Minibinder design against a DUF3630 family protein from Motiliproteus

Target sequence: MTQTSTERHPDIEIYIKQRSVEQISTWLEAEFDRLELLQQRGQTYRYQANLDGTQIPITLIDRAAKDFSSLWFDSDSTRWPQDRDCARQACQQLETEIRCIASGWNEGDEPDEWWSIKDSGEQLILWRG

Starting binder sequence: NEEEERISRLFFEFRRRFFEILKKTGYTDYDARLVNRLARNFLALKLGGDEEESVRRMRAAVEALKASMPEEEAKEMEELYREMLRVALQ

In silico complex, binder last:
Amino acid sequence: MTQTSTERHPDIEIYIKQRSVEQISTWLEAEFDRLELLQQRGQTYRYQANLDGTQIPITLIDRAAKDFSSLWFDSDSTRWPQDRDCARQACQQLETEIRCIASGWNEGDEPDEWWSIKDSGEQLILWRG
Amino acid sequence: NEEEERISRLFFEFRRRFFEILKKTGYTDYDARLVNRLARNFLALKLGGDEEESVRRMRAAVEALKASMPEEEAKEMEELYREMLRVALQ
Repeated sequence: MTQTSTERHPDIEIYIKQRSVEQISTWLEAEFDRLELLQQRGQTYRYQANLDGTQIPITLIDRAAKDFSSLWFDSDSTRWPQDRDCARQACQQLETEIRCIASGWNEGDEPDEWWSIKDSGEQLILWRG
Repeated sequence: NEEEERISRLFFEFRRRFFEILKKTGYTDYDARLVNRLARNFLALKLGGDEEESVRRMRAAVEALKASMPEEEAKEMEELYREMLRVALQ
């Protein structure tokens, strides 16, 4: 019954503290069967990943929010059911703080609530810029 | 730098303002993802990303949001989107 609390989100979005495009893409190459860079314009990188026969579009915005880079997986077919699952693995692999949106999932959520994921623990924070 | 800090602040401000409209209507997980898509593509535009692609993604997201809400909130959504787009293209 533990799986009933892990609804699969339609996509995955995380924010990664102070890691280069190369560091992030190296992690992505390890997580997927294949990763192809399709376009780079300004600070935006668009990739096509493959996982178990499925193509997964990925968008990386380098330093999207100060020292955090935005990473978006436009698919429900990653190995992560939700943002927090991805954030936990990214935190472990990239050895840095990862943030993901906590608001918008429950009635009454504060719109600026985010999960801050570190190897010291996970906590809700207010991130307003 | 100061410009990057300003862009980041605008991202969070627009995101919050879109969410405030969304909260008036009762919303799903998918609706929240669409708001995030709007705000992220504003960042892409301000940070030198592909203009045509970013604007297209933003318009698609705002149209999907408007389709699922009452006329008054849909008008608020459109007005805020137009403000965000003007700021994005300055």

The structures here were computed rather than measured, so every effect on binding should be read as a prediction.

Step 1. Mutating the binder from F to K at position 12 and Y to A at position 27 gave a large predicted loss. In helix 1, F12 had rested against target A65, W114, W127, R128 and G129, whereas K12 only hydrogen-bonded to the G129 backbone. In the following loop, A27 gave up the contact with target G104. Losing the broad aromatic packing was a likely cause, though neither mutation was isolated.

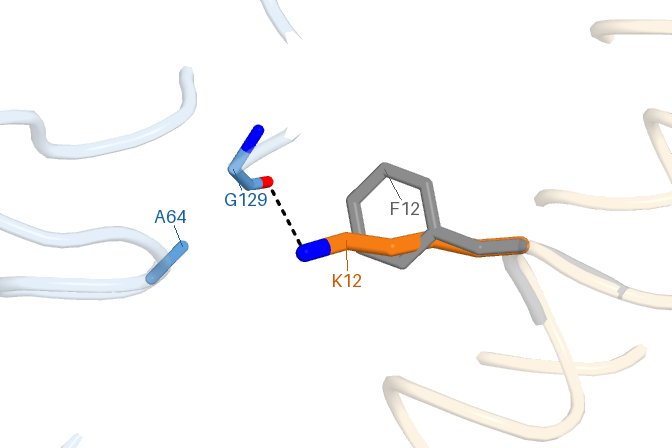
F to K at position 12, with the old side chain in gray, the new one in orange and target A64 and G129 in blue. Only one of the repeated predictions is pictured each time, with dashes for its possible hydrogen bonds; only those that persist from model to model count as bonds in the text.

Step 2. The modelled interface deteriorated with F to K at position 19, Y to D at position 27 and N to V at position 36. The binder docked differently. Position 19 left target P111 for a salt bridge with E13, D27 lay by target G42, and V36 touched target I101 and W114. The rearrangement obscured the part each mutation played, and the starting design stayed.

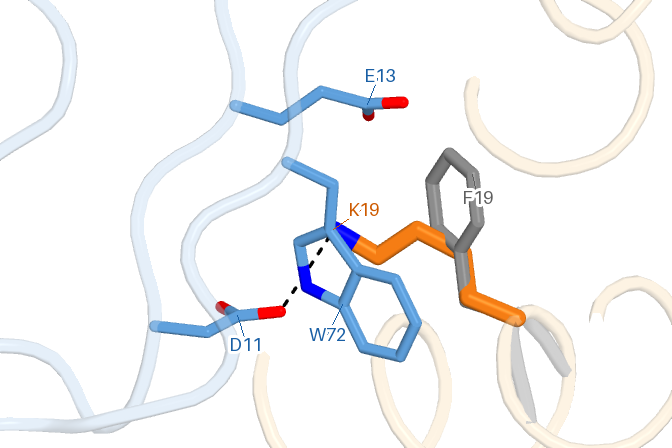
F to K at position 19, near target D11, E13 and W72.

Step 3. K to S at position 23, L to Y at position 43 and G to V at position 49 produced a predicted loss. The pose changed here too. Binder S23 had no lasting contact, while Y43 left target A64 and only grazed R128. Loop residue V49 met target A64 instead. The bulkier side chains may have fitted the original arrangement poorly.

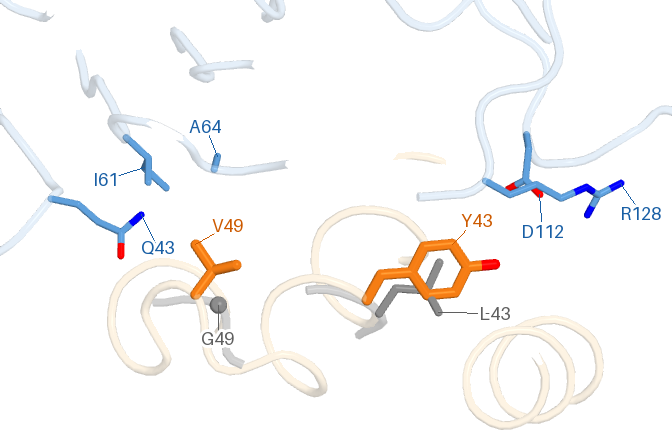
G to V at position 49 and L to Y at position 43, with target Q43, I61, A64, D112 and R128.

Step 4. With F to Y at position 12 and E to K at position 20, the modelled interface deteriorated sharply. Binder Y12 lay against target D112, away from the tryptophans, and the pose shifted. Position 20 had hardly touched the target to begin with. This suggested that the site around F12 accommodated an added hydroxyl poorly, although the charge reversal could also have contributed.

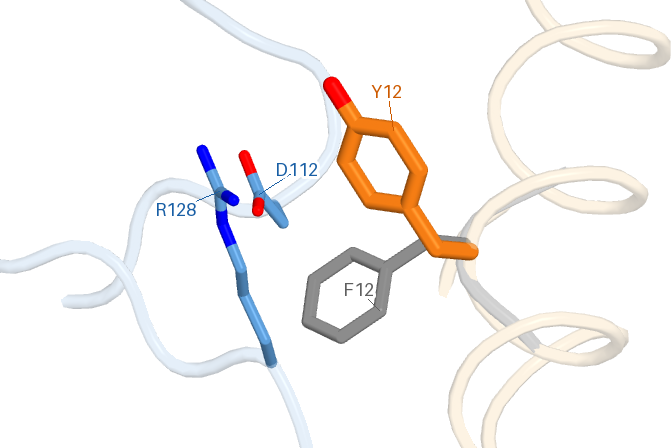
F to Y at position 12, beside target D112 and R128.

Step 5. Three mutations, F to L at position 19, A to I at position 32 and R to E at position 57, brought a predicted gain. Binder L19 stayed against target P111, and I32 in helix 2 reached target I101 and P111, both suitable partners for a nonpolar side chain. In helix 3, R57 had sat close to the like-charged target R46. That pairing disappeared, and binder E53 formed a salt bridge with R46. Better packing and less repulsion may both have helped. All three mutations were carried forward.

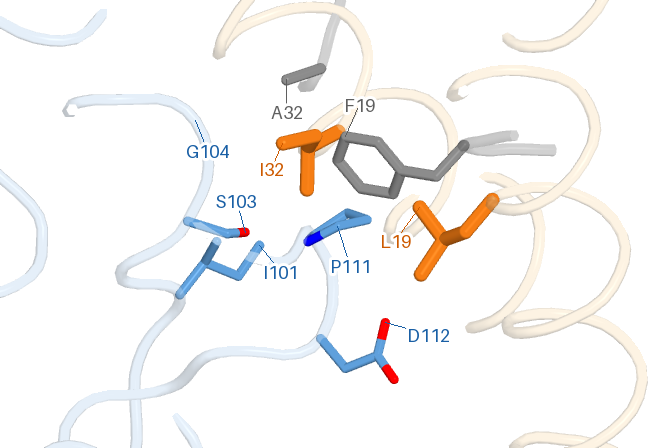
F to L at position 19 and A to I at position 32, near target I101, G104 and P111.

Step 6. A predicted loss followed R to I at position 33 and R to K at position 37. Binder R33 had formed salt bridges with target D11 and D83 and a hydrogen bond to the D11 backbone. Isoleucine could supply none of these and simply leaned on target H9 and P10. Binder K37 still touched target W72 but lacked the arginine's bridge to D11. Leaving this acidic patch without its partners probably explained the result.

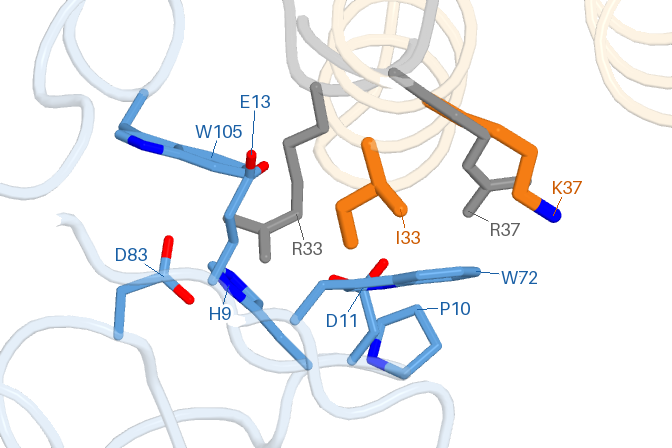
R to I at position 33 and R to K at position 37, with target H9, D11, W72 and D83.

Step 7. F to K at position 12, this time with D to E at position 29, led to a large predicted loss. The binder could not be placed reliably, so there were no new contacts to interpret. Previously, binder D29 had hydrogen-bonded to the backbone of target W105. The echo of step 1 pointed toward the removal of F12 without clearing E29.

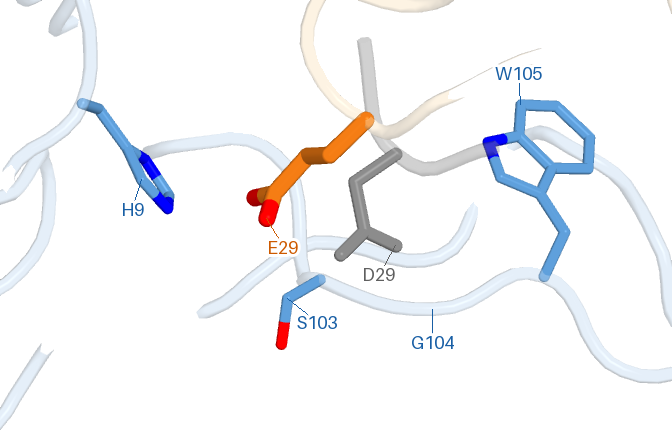
D to E at position 29, with target H9, S103, G104 and W105.

Step 8. L to M at position 43, G to K at position 48 and S to E at position 54 made the modelled interface deteriorate. Binder M43 still touched target A64, and K48 kept the backbone hydrogen bond to target G42. E54 gained a salt bridge with target R46, while binder D50 lost its bridge to target R41. These modest exchanges did not clearly account for the loss.

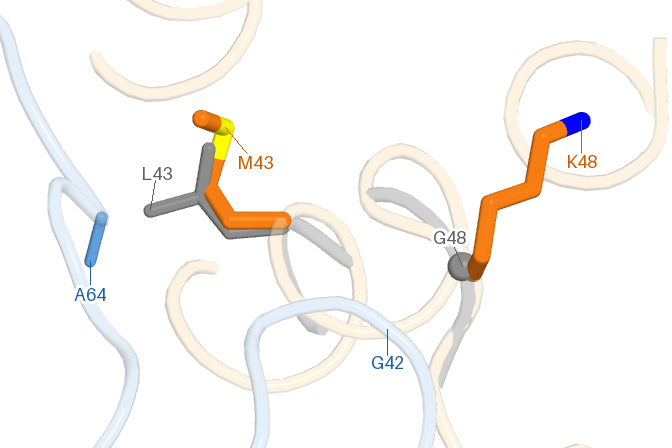
G to K at position 48 and L to M at position 43, by target G42 and A64.

Step 9. The predicted loss was large for S to P at position 8 with D to K at position 50. Binder P8 touched target A65, but proline tends to disrupt helices, and the nearby contacts of binder E4 with target R63 and binder F12 with target A65 disappeared. In the loop, K50 replaced a salt bridge to target R41 with a backbone hydrogen bond and brought positive charge near that arginine. Either mutation could have been responsible.

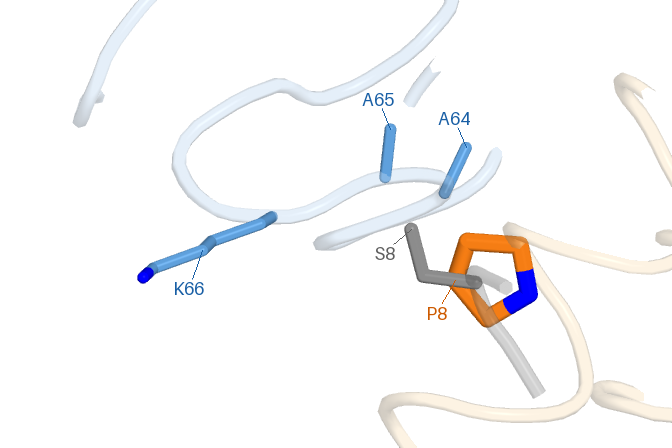
S to P at position 8, next to target A64, A65 and K66.

Step 10. Y to E at position 27, Y to V at position 30 and E to I at position 53 left the modelled interface about level. Position 27 remained marginal, V30 lost touch with target P10, and I53 lay against target R46 without a salt bridge. The lost contacts seemed dispensable, or were offset by others such as a new hydrogen bond from binder D50 to target Q39. The step 5 design remained the best design so far.

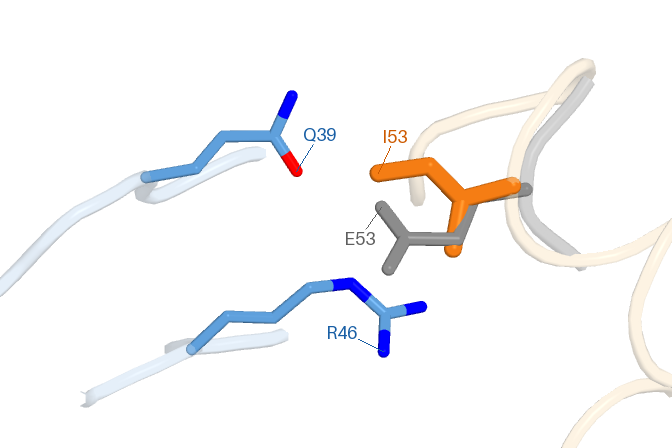
E to I at position 53, with target Q39 and R46.

Step 11. The modelled interface deteriorated greatly after R to Y at position 15, L to I at position 43 and G to D at position 48. Binder Y15 still met target W114 but lost the arginine's hydrogen bond to the target P111 backbone. I43 stayed by target A64. D48 made new hydrogen bonds to target Q43 and T44, while binder L47 lost its backbone bond to Q43. The new polar contacts apparently did not make up for those displaced.

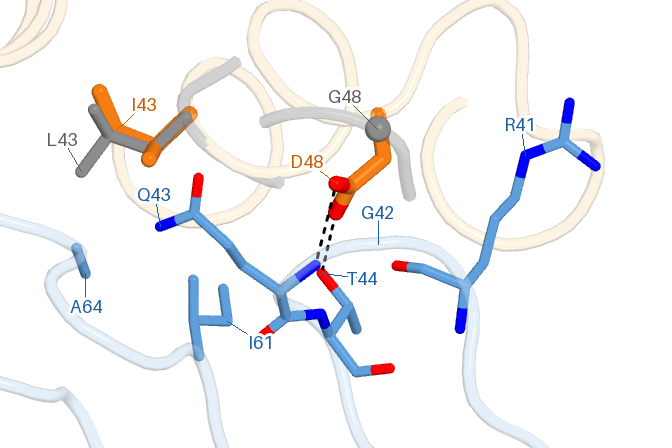
G to D at position 48 and L to I at position 43, with target G42, Q43, T44 and A64.

Step 12. R to A at position 40 and L to V at position 47 resulted in a large predicted loss. In helix 2, R40 had stretched along target I61 and W72 and formed a salt bridge with E13. Alanine was too short and uncharged to replace it. V47 retained its contacts with target Q43, making R40 the likelier source of the loss, although binder G48 and D50 also lost their bonds to the target.

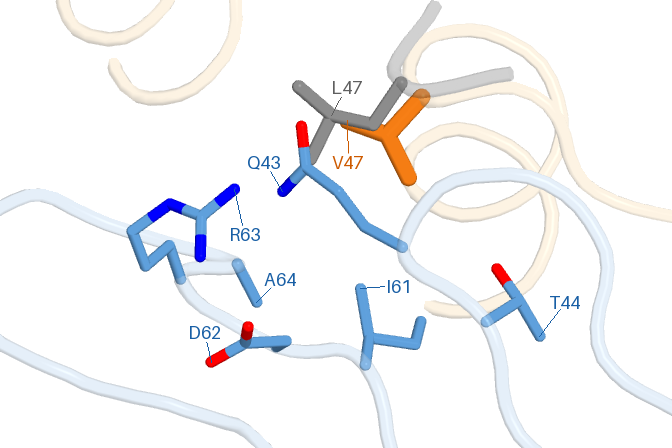
L to V at position 47, near target Q43, T44, I61 and A64.

Step 13. The modelled interface improved with D to I at position 29 and R to K at position 33. Binder I29 traded a hydrogen bond to the target W105 backbone for packing against target H9 and I101. K33 preserved the salt bridges to target D11 and D83, unlike the isoleucine in step 6. The gain plausibly came from adding nonpolar contact while retaining the positive charge. Both mutations joined the best design so far.

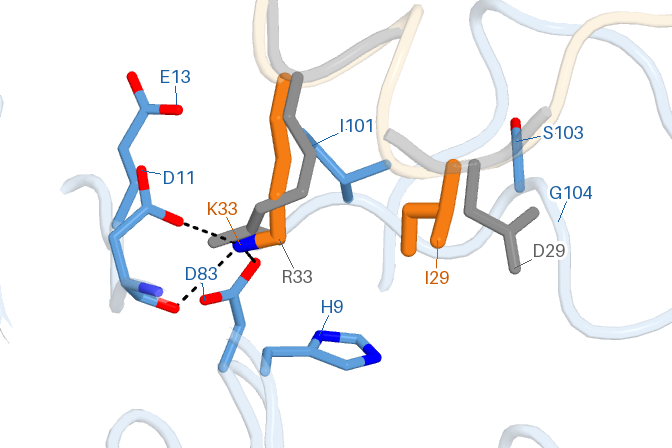
R to K at position 33 and D to I at position 29, with target H9, D11, D83 and I101.

Step 14. I to L at position 29 and Y to D at position 30 made little predicted difference. Binder L29 kept target H9 and I101 and added W105, while D30 lost the tyrosine's contacts with target E7 and H9 and only brushed P10. As in step 10, Y30 appeared replaceable. Neither mutation was kept.

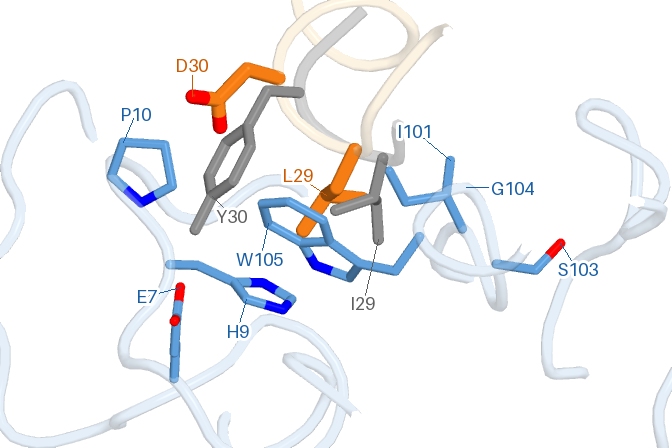
I to L at position 29 and Y to D at position 30, near target E7, H9, P10 and I101.

Step 15. Introducing L to K at position 43 and E to D at position 53 caused a large predicted loss. Binder K43 added a hydrogen bond to the target A64 backbone, but put a charge against a small nonpolar residue. The shorter D53 lost the salt bridge to target R46, which binder E57 took up. Since step 10 had tolerated losing that bridge, K43 was the stronger suspect.

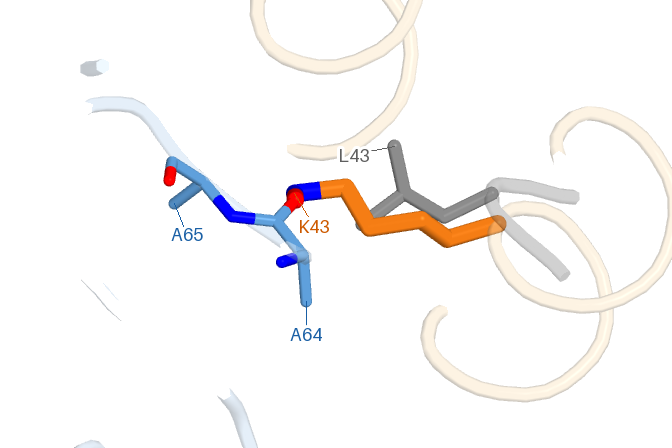
L to K at position 43, beside target A64 and A65.

Step 16. A predicted gain came from K to M at position 23 and N to M at position 36. Binder M23 added target W105 to its existing contact with P111, and binder L19 now reached W105 too. M36 exchanged a hydrogen bond with target E13 for packing against Y15 and I101. Flexible, nonpolar methionines probably suited these ring-rich surfaces. The pair was carried forward.

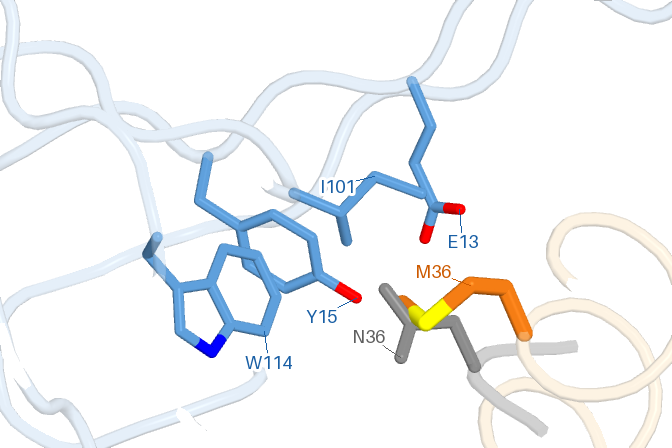
N to M at position 36, with target E13, Y15, I101 and W114.

Step 17. The modelled interface was essentially unchanged by A to L at position 44 and G to M at position 48. Binder L44 reached target I61, and M48 lay against target R41 and T44. Meanwhile, binder R40 lost its packing with target E13 and I61, and binder M36 left target Y15. The gains and losses may have cancelled, and neither mutation was kept.

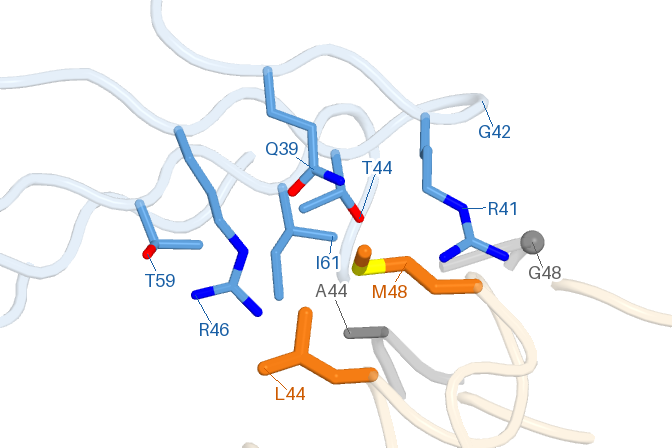
G to M at position 48 and A to L at position 44, with target R41, G42, T44 and I61.

The best design overall came from step 16. It carried L19, M23, I29, I32, K33, M36 and E57, and showed a large predicted gain over the start, with a confidently modelled interface.

Final binder sequence: NEEEERISRLFFEFRRRFLEILMKTGYTIYDIKLVMRLARNFLALKLGGDEEESVREMRAAVEALKASMPEEEAKEMEELYREMLRVALQ

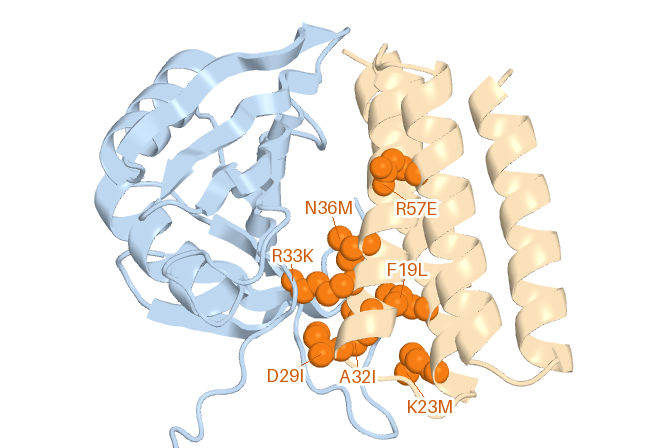
The final complex, with the target in pale blue, the binder in pale orange and side chains that differ from the start as orange spheres.

For this target, the predictions favor nonpolar packing supported by well-placed charges, though every step combined mutations and single-position preferences remain inferences. In the binder, they favor phenylalanine at position 12 against target W114 and W127, leucine at 19 and methionine at 23 against target W105 and P111, and isoleucine at 32 against W105. Isoleucine or leucine suited position 29 near target H9, and methionine suited position 36 against target Y15 and I101.

The favored charges on the binder are a basic residue at 33 for target D11 and D83, arginine at 40 for target E13, arginine at 15 for the target P111 backbone, and aspartate at 50 for target R41. Binder position 30 seemed permissive.

The predictions argue against lysine or tyrosine at binder position 12, proline in helix 1, and positive charge facing target R41 or R46. They also favor keeping binder L43 beside target A64 and preserving the backbone bonds from binder positions 47 and 48 to target Q43 and G42. Every step that replaced L43 or put a charge at position 48 gave a predicted loss, even when it added hydrogen bonds or salt bridges.